Client: The target is a MarR family winged helix-turn-helix transcriptional regulator from Akkermansia muciniphila. Where does my nanobody sit on it?

Target: MSKESVNIHVNNYCQLRDKQYAVYTEYARKHGLTTKELFILDIIYFAQDGCTQAGICERLSATKQTVSAAIKKFWKLGYLSFEESKTDRRIRLIRFTAAGKEYVERIIPLPRRRKTTPWRN

Starting nanobody: DVQLVESGGGSVQAGGSLRLSCAASGRTDDTVNMAWFRQAPGKEREFVVAINLRTGSTSYADSVKGRFTISVDNAKDTVYLQMNSLKPEDTAVYYCAAVTIFADYYDDADYWGLGTQVTVSS

The predicted pose of the binder on its target:
Amino acid sequence: MSKESVNIHVNNYCQLRDKQYAVYTEYARKHGLTTKELFILDIIYFAQDGCTQAGICERLSATKQTVSAAIKKFWKLGYLSFEESKTDRRIRLIRFTAAGKEYVERIIPLPRRRKTTPWRN
Amino acid sequence: DVQLVESGGGSVQAGGSLRLSCAASGRTDDTVNMAWFRQAPGKEREFVVAINLRTGSTSYADSVKGRFTISVDNAKDTVYLQMNSLKPEDTAVYYCAAVTIFADYYDDADYWGLGTQVTVSS
Repeated sequence: MSKESVNIHVNNYCQLRDKQYAVYTEYARKHGLTTKELFILDIIYFAQDGCTQAGICERLSATKQTVSAAIKKFWKLGYLSFEESKTDRRIRLIRFTAAGKEYVERIIPLPRRRKTTPWRN
Repeated sequence: DVQLVESGGGSVQAGGSLRLSCAASGRTDDTVNMAWFRQAPGKEREFVVAINLRTGSTSYADSVKGRFTISVDNAKDTVYLQMNSLKPEDTAVYYCAAVTIFADYYDDADYWGLGTQVTVSS
């Protein structure tokens, strides 16, 4: 494979990656969010048993400072609750309040929210 | 900064009761739970009880469930621990803790009191 052919493939991959990220960034902006904030809300929404901040940091390869700032924002808005883990009572799990769930469901696209819904095609 | 000052400790005979207080000054709206821990000599600090300040939901260690009751007076920024039917194994230094939105574990609380001694004799 020539150097020019390799460079073309790498360039095409970078363009697709940048295009995908720009879509998420524009979508987050329309909802008054950063891209990281959008991803954090998505993780919390789909965590069946709740999640920890450490788990969010690991999944996104994000700093504790970034995750903590988002958690503080959503906490002050009344969207988050902290509940005891059923398997280890010392662990506090992040979940949405009723208000938080209502808010995030206006943001999370319908195909992602319908994971338990029969397909429409 | 949050400052936590425990009081109400002392000596009682088994079967007796004590009421601990924790005055919590400077508490921010980032505080999710208030908790009590205890540490007997030569043992690790152990969880006793926590209360969620927003919901009132409580979580008790199995060893104290039914005997201890946590409550909060938000007007006075004070947390109480009513301890009934005390046993010699309840002998420990009792610590108040404030757990913020930044902790994944109760024992990673950001703020701790200096503790108050409880001694239960046979």

Consultant: The site spans the target's helices, including Gln53, Lys72 and Trp75, its strands, including Phe82 and Arg92, and the loop just before Arg92. Numbering is sequential along each chain, with no antibody scheme. All structures and effects here come from comparing computed predictions, not from measurement.

Client: Each mutant builds on the best design so far, the baseline. What's the likely effect of Ile101Val?

Consultant: Likely a loss in binding. In CDR3, Ile101 nestles against the target's Ile71, Lys72, Trp75 and Phe82. Valine, one carbon shorter, keeps the backbone hydrogen bond to target Gln53 but no longer reaches Ile71. Contacts also shift in CDR1 and CDR2, though poorer filling of this largely hydrophobic patch seems the simplest explanation.

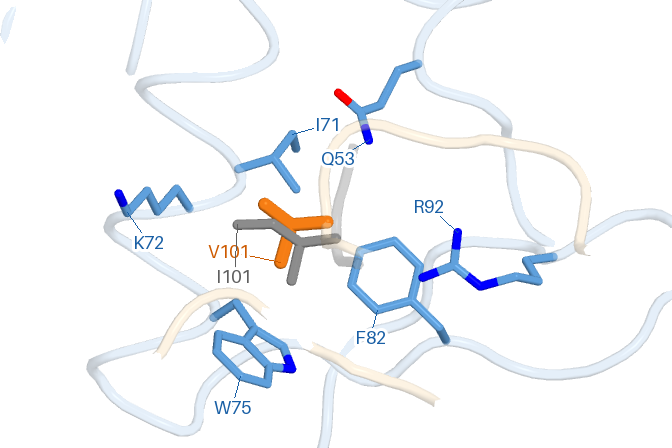
Ile101Val near target Ile71, Trp75 and Phe82, with the old side chain gray, the new one orange and target residues blue. These views use one predicted model apiece and draw its polar contacts as dashes; the text follows the consensus of the predictions, so the two can differ.

Client: Would you expect Tyr105Asn to destabilise the complex?

Consultant: No, the complex is likely stabilised, and this becomes the baseline. The CDR3 tyrosine rests against target Ile91, whereas asparagine rests against neighbouring Arg90. A smaller polar side chain may suit this highly charged loop better than an aromatic ring.

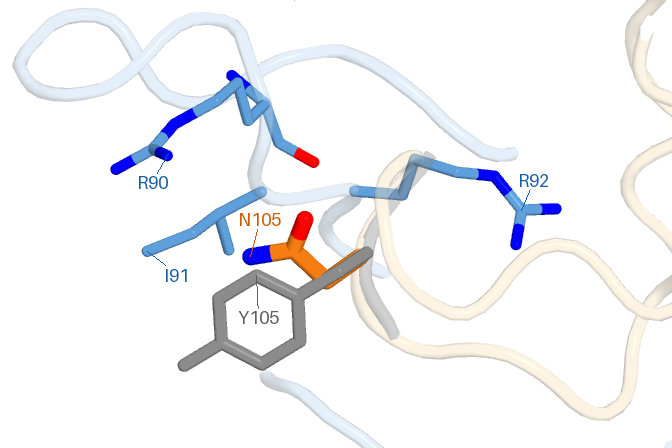
Tyr105Asn with target Arg90, Ile91 and Arg92.

Client: Is it correct to say that Val99Trp outperforms the baseline?

Consultant: No, it is predicted to underperform badly. Val99 in CDR3 lies against target Arg92, and with tryptophan the nanobody cannot be placed reliably. The large ring probably crowds an arginine that several binder residues hydrogen-bond to.

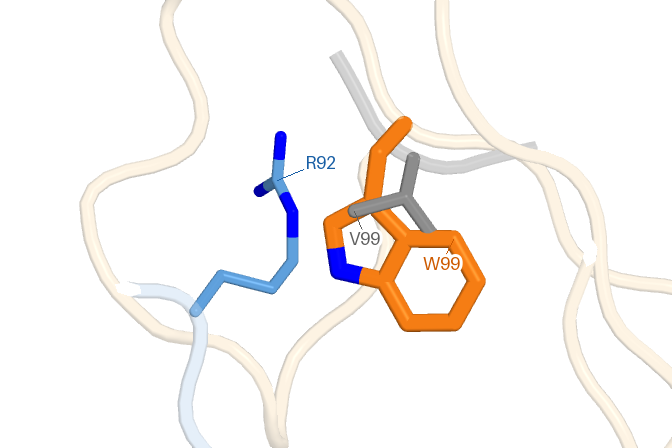
Val99Trp, laid onto the earlier design's pose, beside target Arg92.

Client: How does Ile101Gln fare against the baseline?

Consultant: It is predicted to fare far worse. Glutamine still touches target Trp75 and Phe82 but loses Lys72, and its backbone hydrogen bond moves from target Gln53 to Arg92. The binder's Asp29, Val32 and Val99 lose contacts too. A polar amide seems a poor match for this patch.

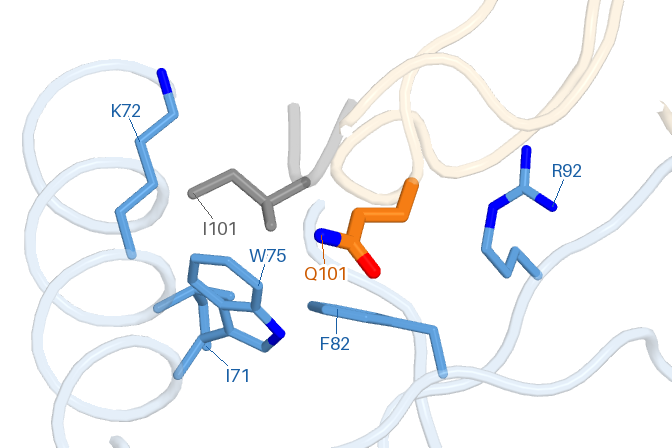
Ile101Gln among target Lys72, Trp75, Phe82 and Arg92.

Client: Tell me whether Ala103Tyr leaves binding better or worse.

Consultant: Much worse, by prediction. Both versions of this CDR3 residue make a backbone hydrogen bond to target Arg92, so the contacts don't explain the drop. There may be too little room for a ring.

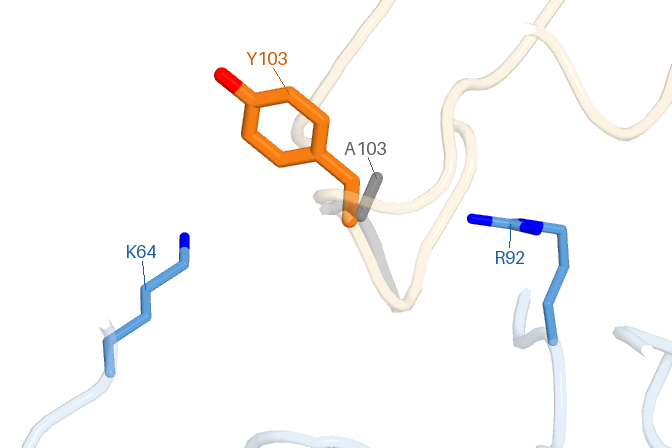
Ala103Tyr with target Lys64 and Arg92.

Client: Is Arg54Trp tolerated without loss of affinity?

Consultant: No, a large loss is expected. Arg54 in CDR2 leans on target Trp75 and hydrogen-bonds to the backbone of target Leu80. The mutant has no dependable bound arrangement. Presumably a rigid indole cannot reproduce arginine's combination of reach, hydrogen bonding and positive charge beside an aromatic ring.

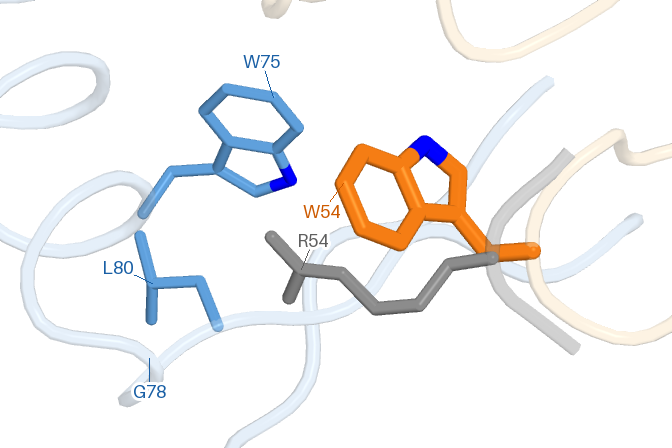
Arg54Trp near target Trp75, Gly78 and Leu80.

Client: What's the likely effect of Ile101Asp?

Consultant: Likely a severe loss in binding. Isoleucine covers target Lys72, Trp75 and Phe82, while the mutant's position is too uncertain to assign contacts. Burying a short, charged side chain against aromatic rings is probably costly, even with a lysine nearby.

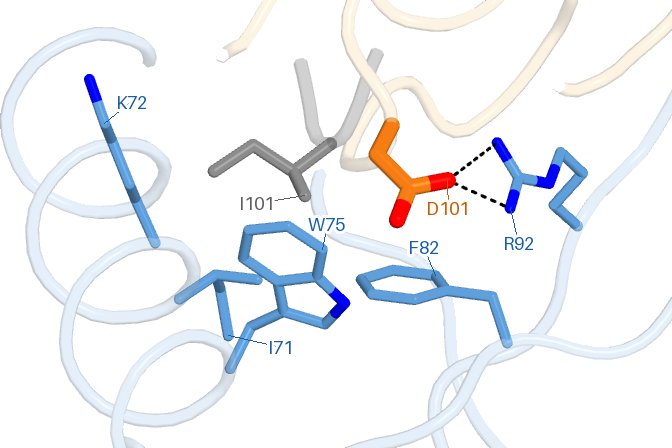
Ile101Asp among target Ile71, Lys72, Trp75 and Phe82.

Client: Would you expect Ala103Ser to destabilise the complex?

Consultant: No, stability likely stays about the same, and the baseline keeps alanine. Serine preserves the backbone hydrogen bond to target Arg92, and its hydroxyl adds no contact. Set beside the tyrosine result, this suggests that small size matters more here than polarity.

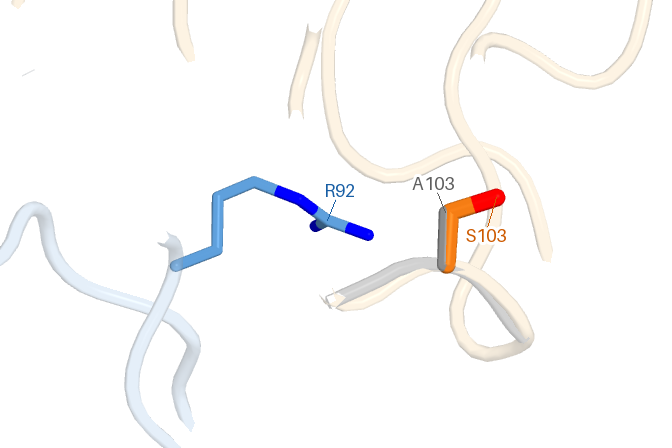
Ala103Ser beside target Arg92.

Client: Is it fair to say that Asp104Gln outperforms the baseline?

Consultant: No, it is predicted to fall far short. Asp104 in CDR3 fits against target Thr52 and Gln53, hydrogen-bonds to the backbone of Gln53 and Ala54, and pairs its own backbone with target Arg92. Glutamine yields no trustworthy placement. A short carboxylate suits backbone amides at the start of a helix, and a longer, neutral group probably misses that geometry.

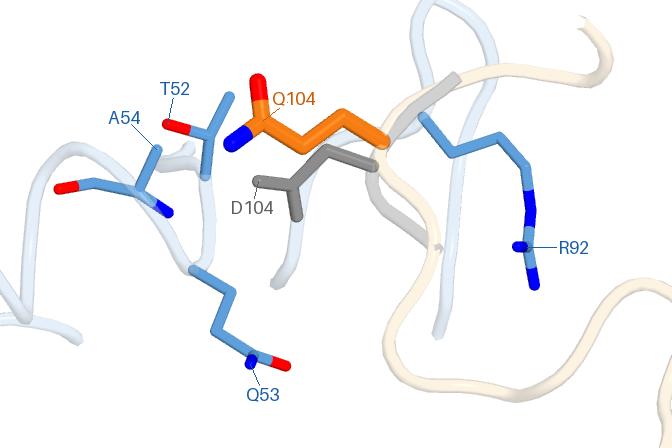
Asp104Gln with target Thr52, Gln53, Ala54 and Arg92.

Client: How does Asp30Arg fare?

Consultant: It is predicted to fare better, and is carried forward. Asp30 in CDR1 forms a salt bridge with target Lys72. Arginine gives that up and lies against the same lysine, bringing two positive charges close. Packing by the longer side chain may outweigh the repulsion, but the contacts don't fully explain the gain.

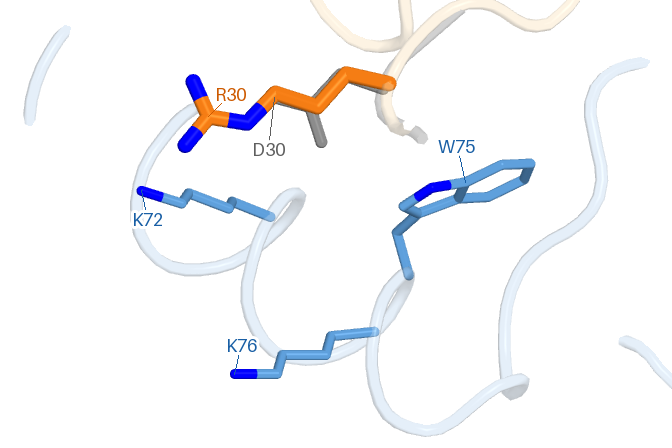
Asp30Arg near target Lys72, Trp75 and Lys76.

Client: Does Arg54His leave binding better or worse than that baseline?

Consultant: Far worse, in the prediction. Arginine's contacts with target Trp75 and the Leu80 backbone give way to a complex with no well-defined arrangement. Histidine is shorter and mostly neutral. As with tryptophan, a ring apparently cannot replace the long, charged side chain.

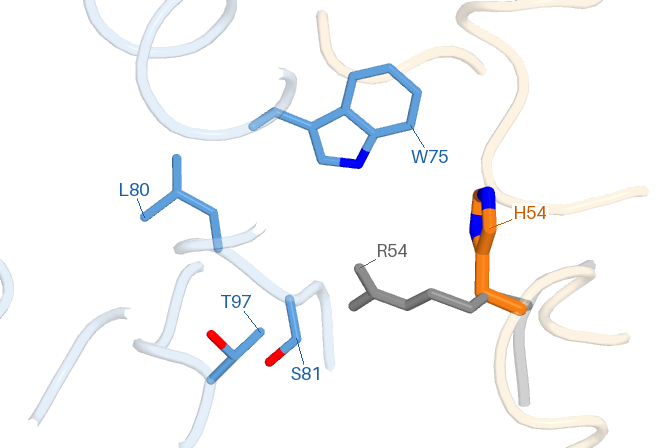
Arg54His with target Trp75, Leu80, Ser81 and Thr97.

Client: Is Tyr106Leu tolerated without loss of affinity?

Consultant: No, predicted affinity drops sharply. Tyr106 in CDR3 sits against the target's Glu84, Arg90 and Arg92, hydrogen-bonds to Glu84 and pairs backbones with Arg90. The leucine mutant cannot be positioned with confidence. A flat ring probably suits these arginines better than a branched aliphatic group, which also lacks the hydroxyl.

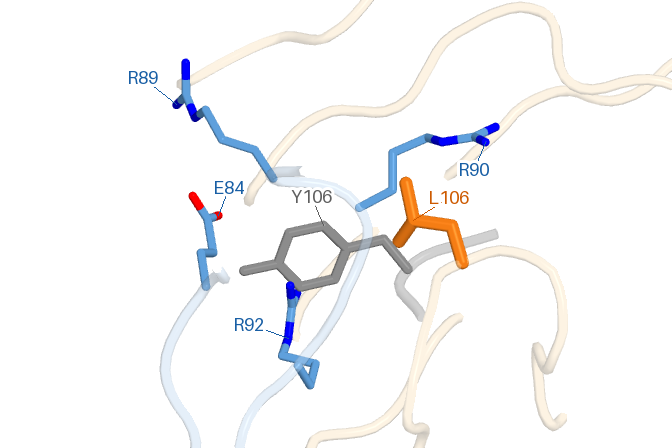
Tyr106Leu among target Glu84, Arg89, Arg90 and Arg92.

Client: What effect is Ile101Leu likely to have?

Consultant: Likely a large loss in binding. Isoleucine's fit against target Lys72, Trp75 and Phe82 has no reliable counterpart in the mutant. Leucine is equally large and hydrophobic but branches farther from the backbone. Together with valine, glutamine and aspartate, it suggests that this position needs isoleucine's shape as well as its nonpolar character.

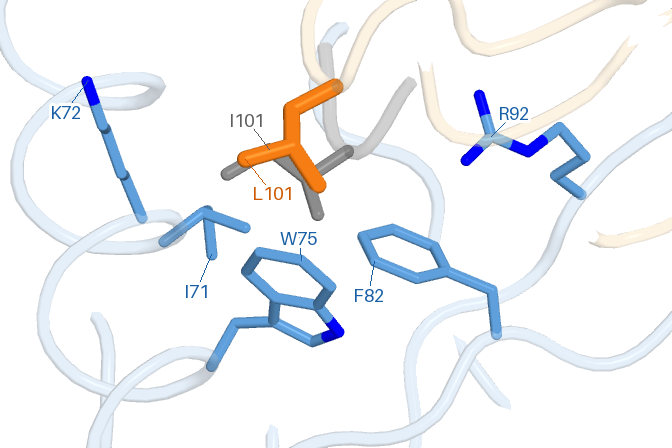
Ile101Leu near target Ile71, Lys72, Trp75 and Phe82.

Client: Would you expect Asn105Arg to destabilise the complex?

Consultant: No, it likely stabilises the complex, and it joins the baseline. Asparagine touches target Arg90, whereas arginine forms a salt bridge with target Asp88 and regains the Ile91 contact that tyrosine had. Reaching the acidic residue in this basic loop plausibly explains the gain, even though binder Tyr106 loses its hydrogen bond to target Glu84.

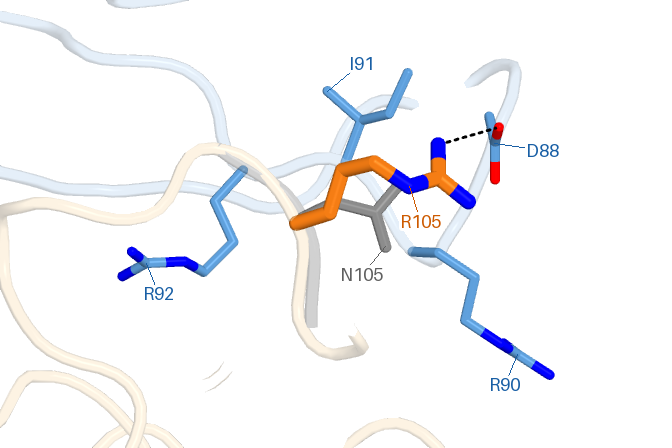
Asn105Arg with target Asp88, Arg90 and Ile91.

Client: Is it correct that Asp29Tyr outperforms the baseline?

Consultant: No, it is expected to underperform. In this baseline, Asp29 in CDR1 meets the target through a backbone hydrogen bond to Trp75, which tyrosine keeps. The ring finds no new partner, and the contacts leave the loss unexplained.

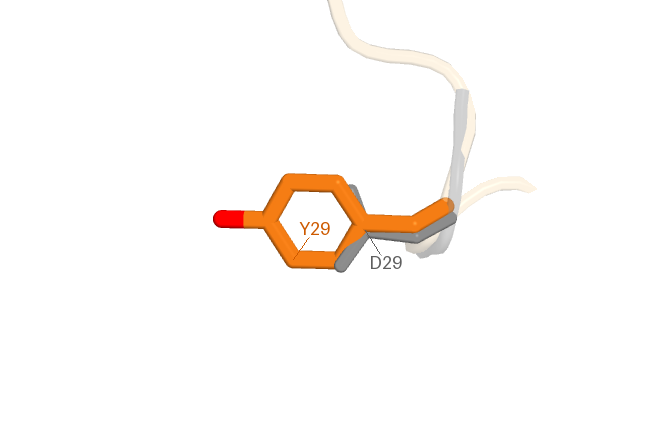
Asp29Tyr, with no target residue close enough to be drawn.

Client: Briefly, how does Arg30Lys compare with the baseline?

Consultant: It is predicted to fare worse. Both side chains lie against target Lys72 with like charges close, so the contacts don't separate them. Since arginine beats both aspartate and lysine, its broad guanidinium group may matter more than charge alone.

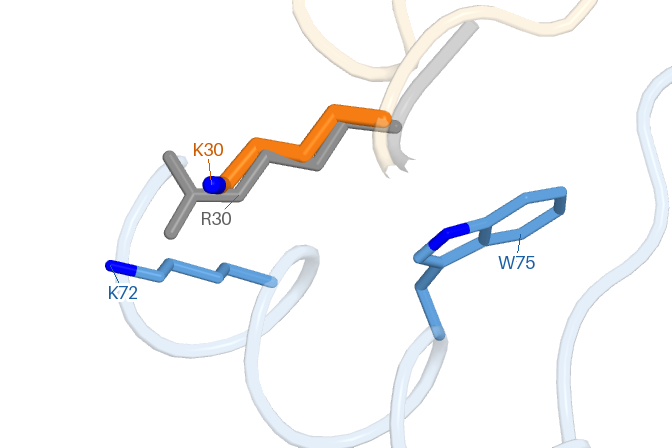
Arg30Lys beside target Lys72 and Trp75.

Client: Which design comes out best overall?

Consultant: The one carrying Asp30Arg + Tyr105Arg, the latter reached by way of asparagine. It is predicted to bind far better than the starting nanobody, and its interface is modelled with confidence.

Final nanobody: DVQLVESGGGSVQAGGSLRLSCAASGRTDRTVNMAWFRQAPGKEREFVVAINLRTGSTSYADSVKGRFTISVDNAKDTVYLQMNSLKPEDTAVYYCAAVTIFADRYDDADYWGLGTQVTVSS

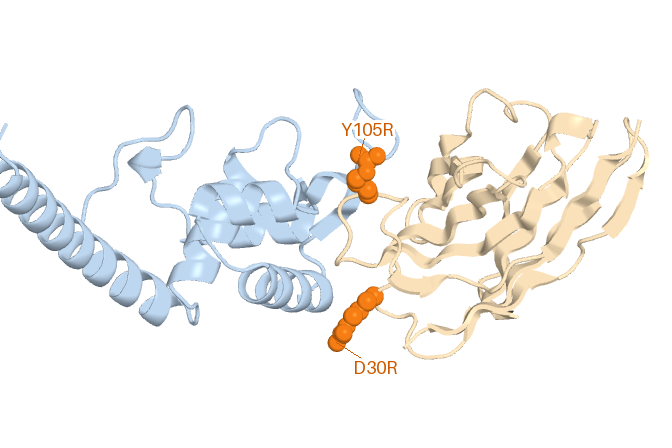
The whole final complex, with the target pale blue, the binder pale orange and the side chains that differ from the start as orange spheres.

Client: So what does this target want from a binder?

Consultant: The predictions favor an interface carried mainly by CDR3. That means isoleucine at 101 against target Trp75 and Phe82, aspartate at 104 to engage the backbone of target Gln53 and Ala54, and tyrosine at 106 among the target's arginines. Around target Arg92, which is held by several hydrogen bonds from the binder's backbone, they favor compact residues: valine at 99 and alanine or serine at 103.

Arginine is the preferred residue among those tried at three binder positions. At 54 it spans target Trp75 and Leu80, at 105 it reaches target Asp88, and at 30 it lies along target Lys72 despite the like charge.

The predictions argue against bulky rings at 99 and 103, rings in place of Arg54, tyrosine at 29 and polar groups at 101. Even conservative substitutions deserve caution, since valine or leucine for Ile101 and lysine for Arg30 all weaken predicted binding.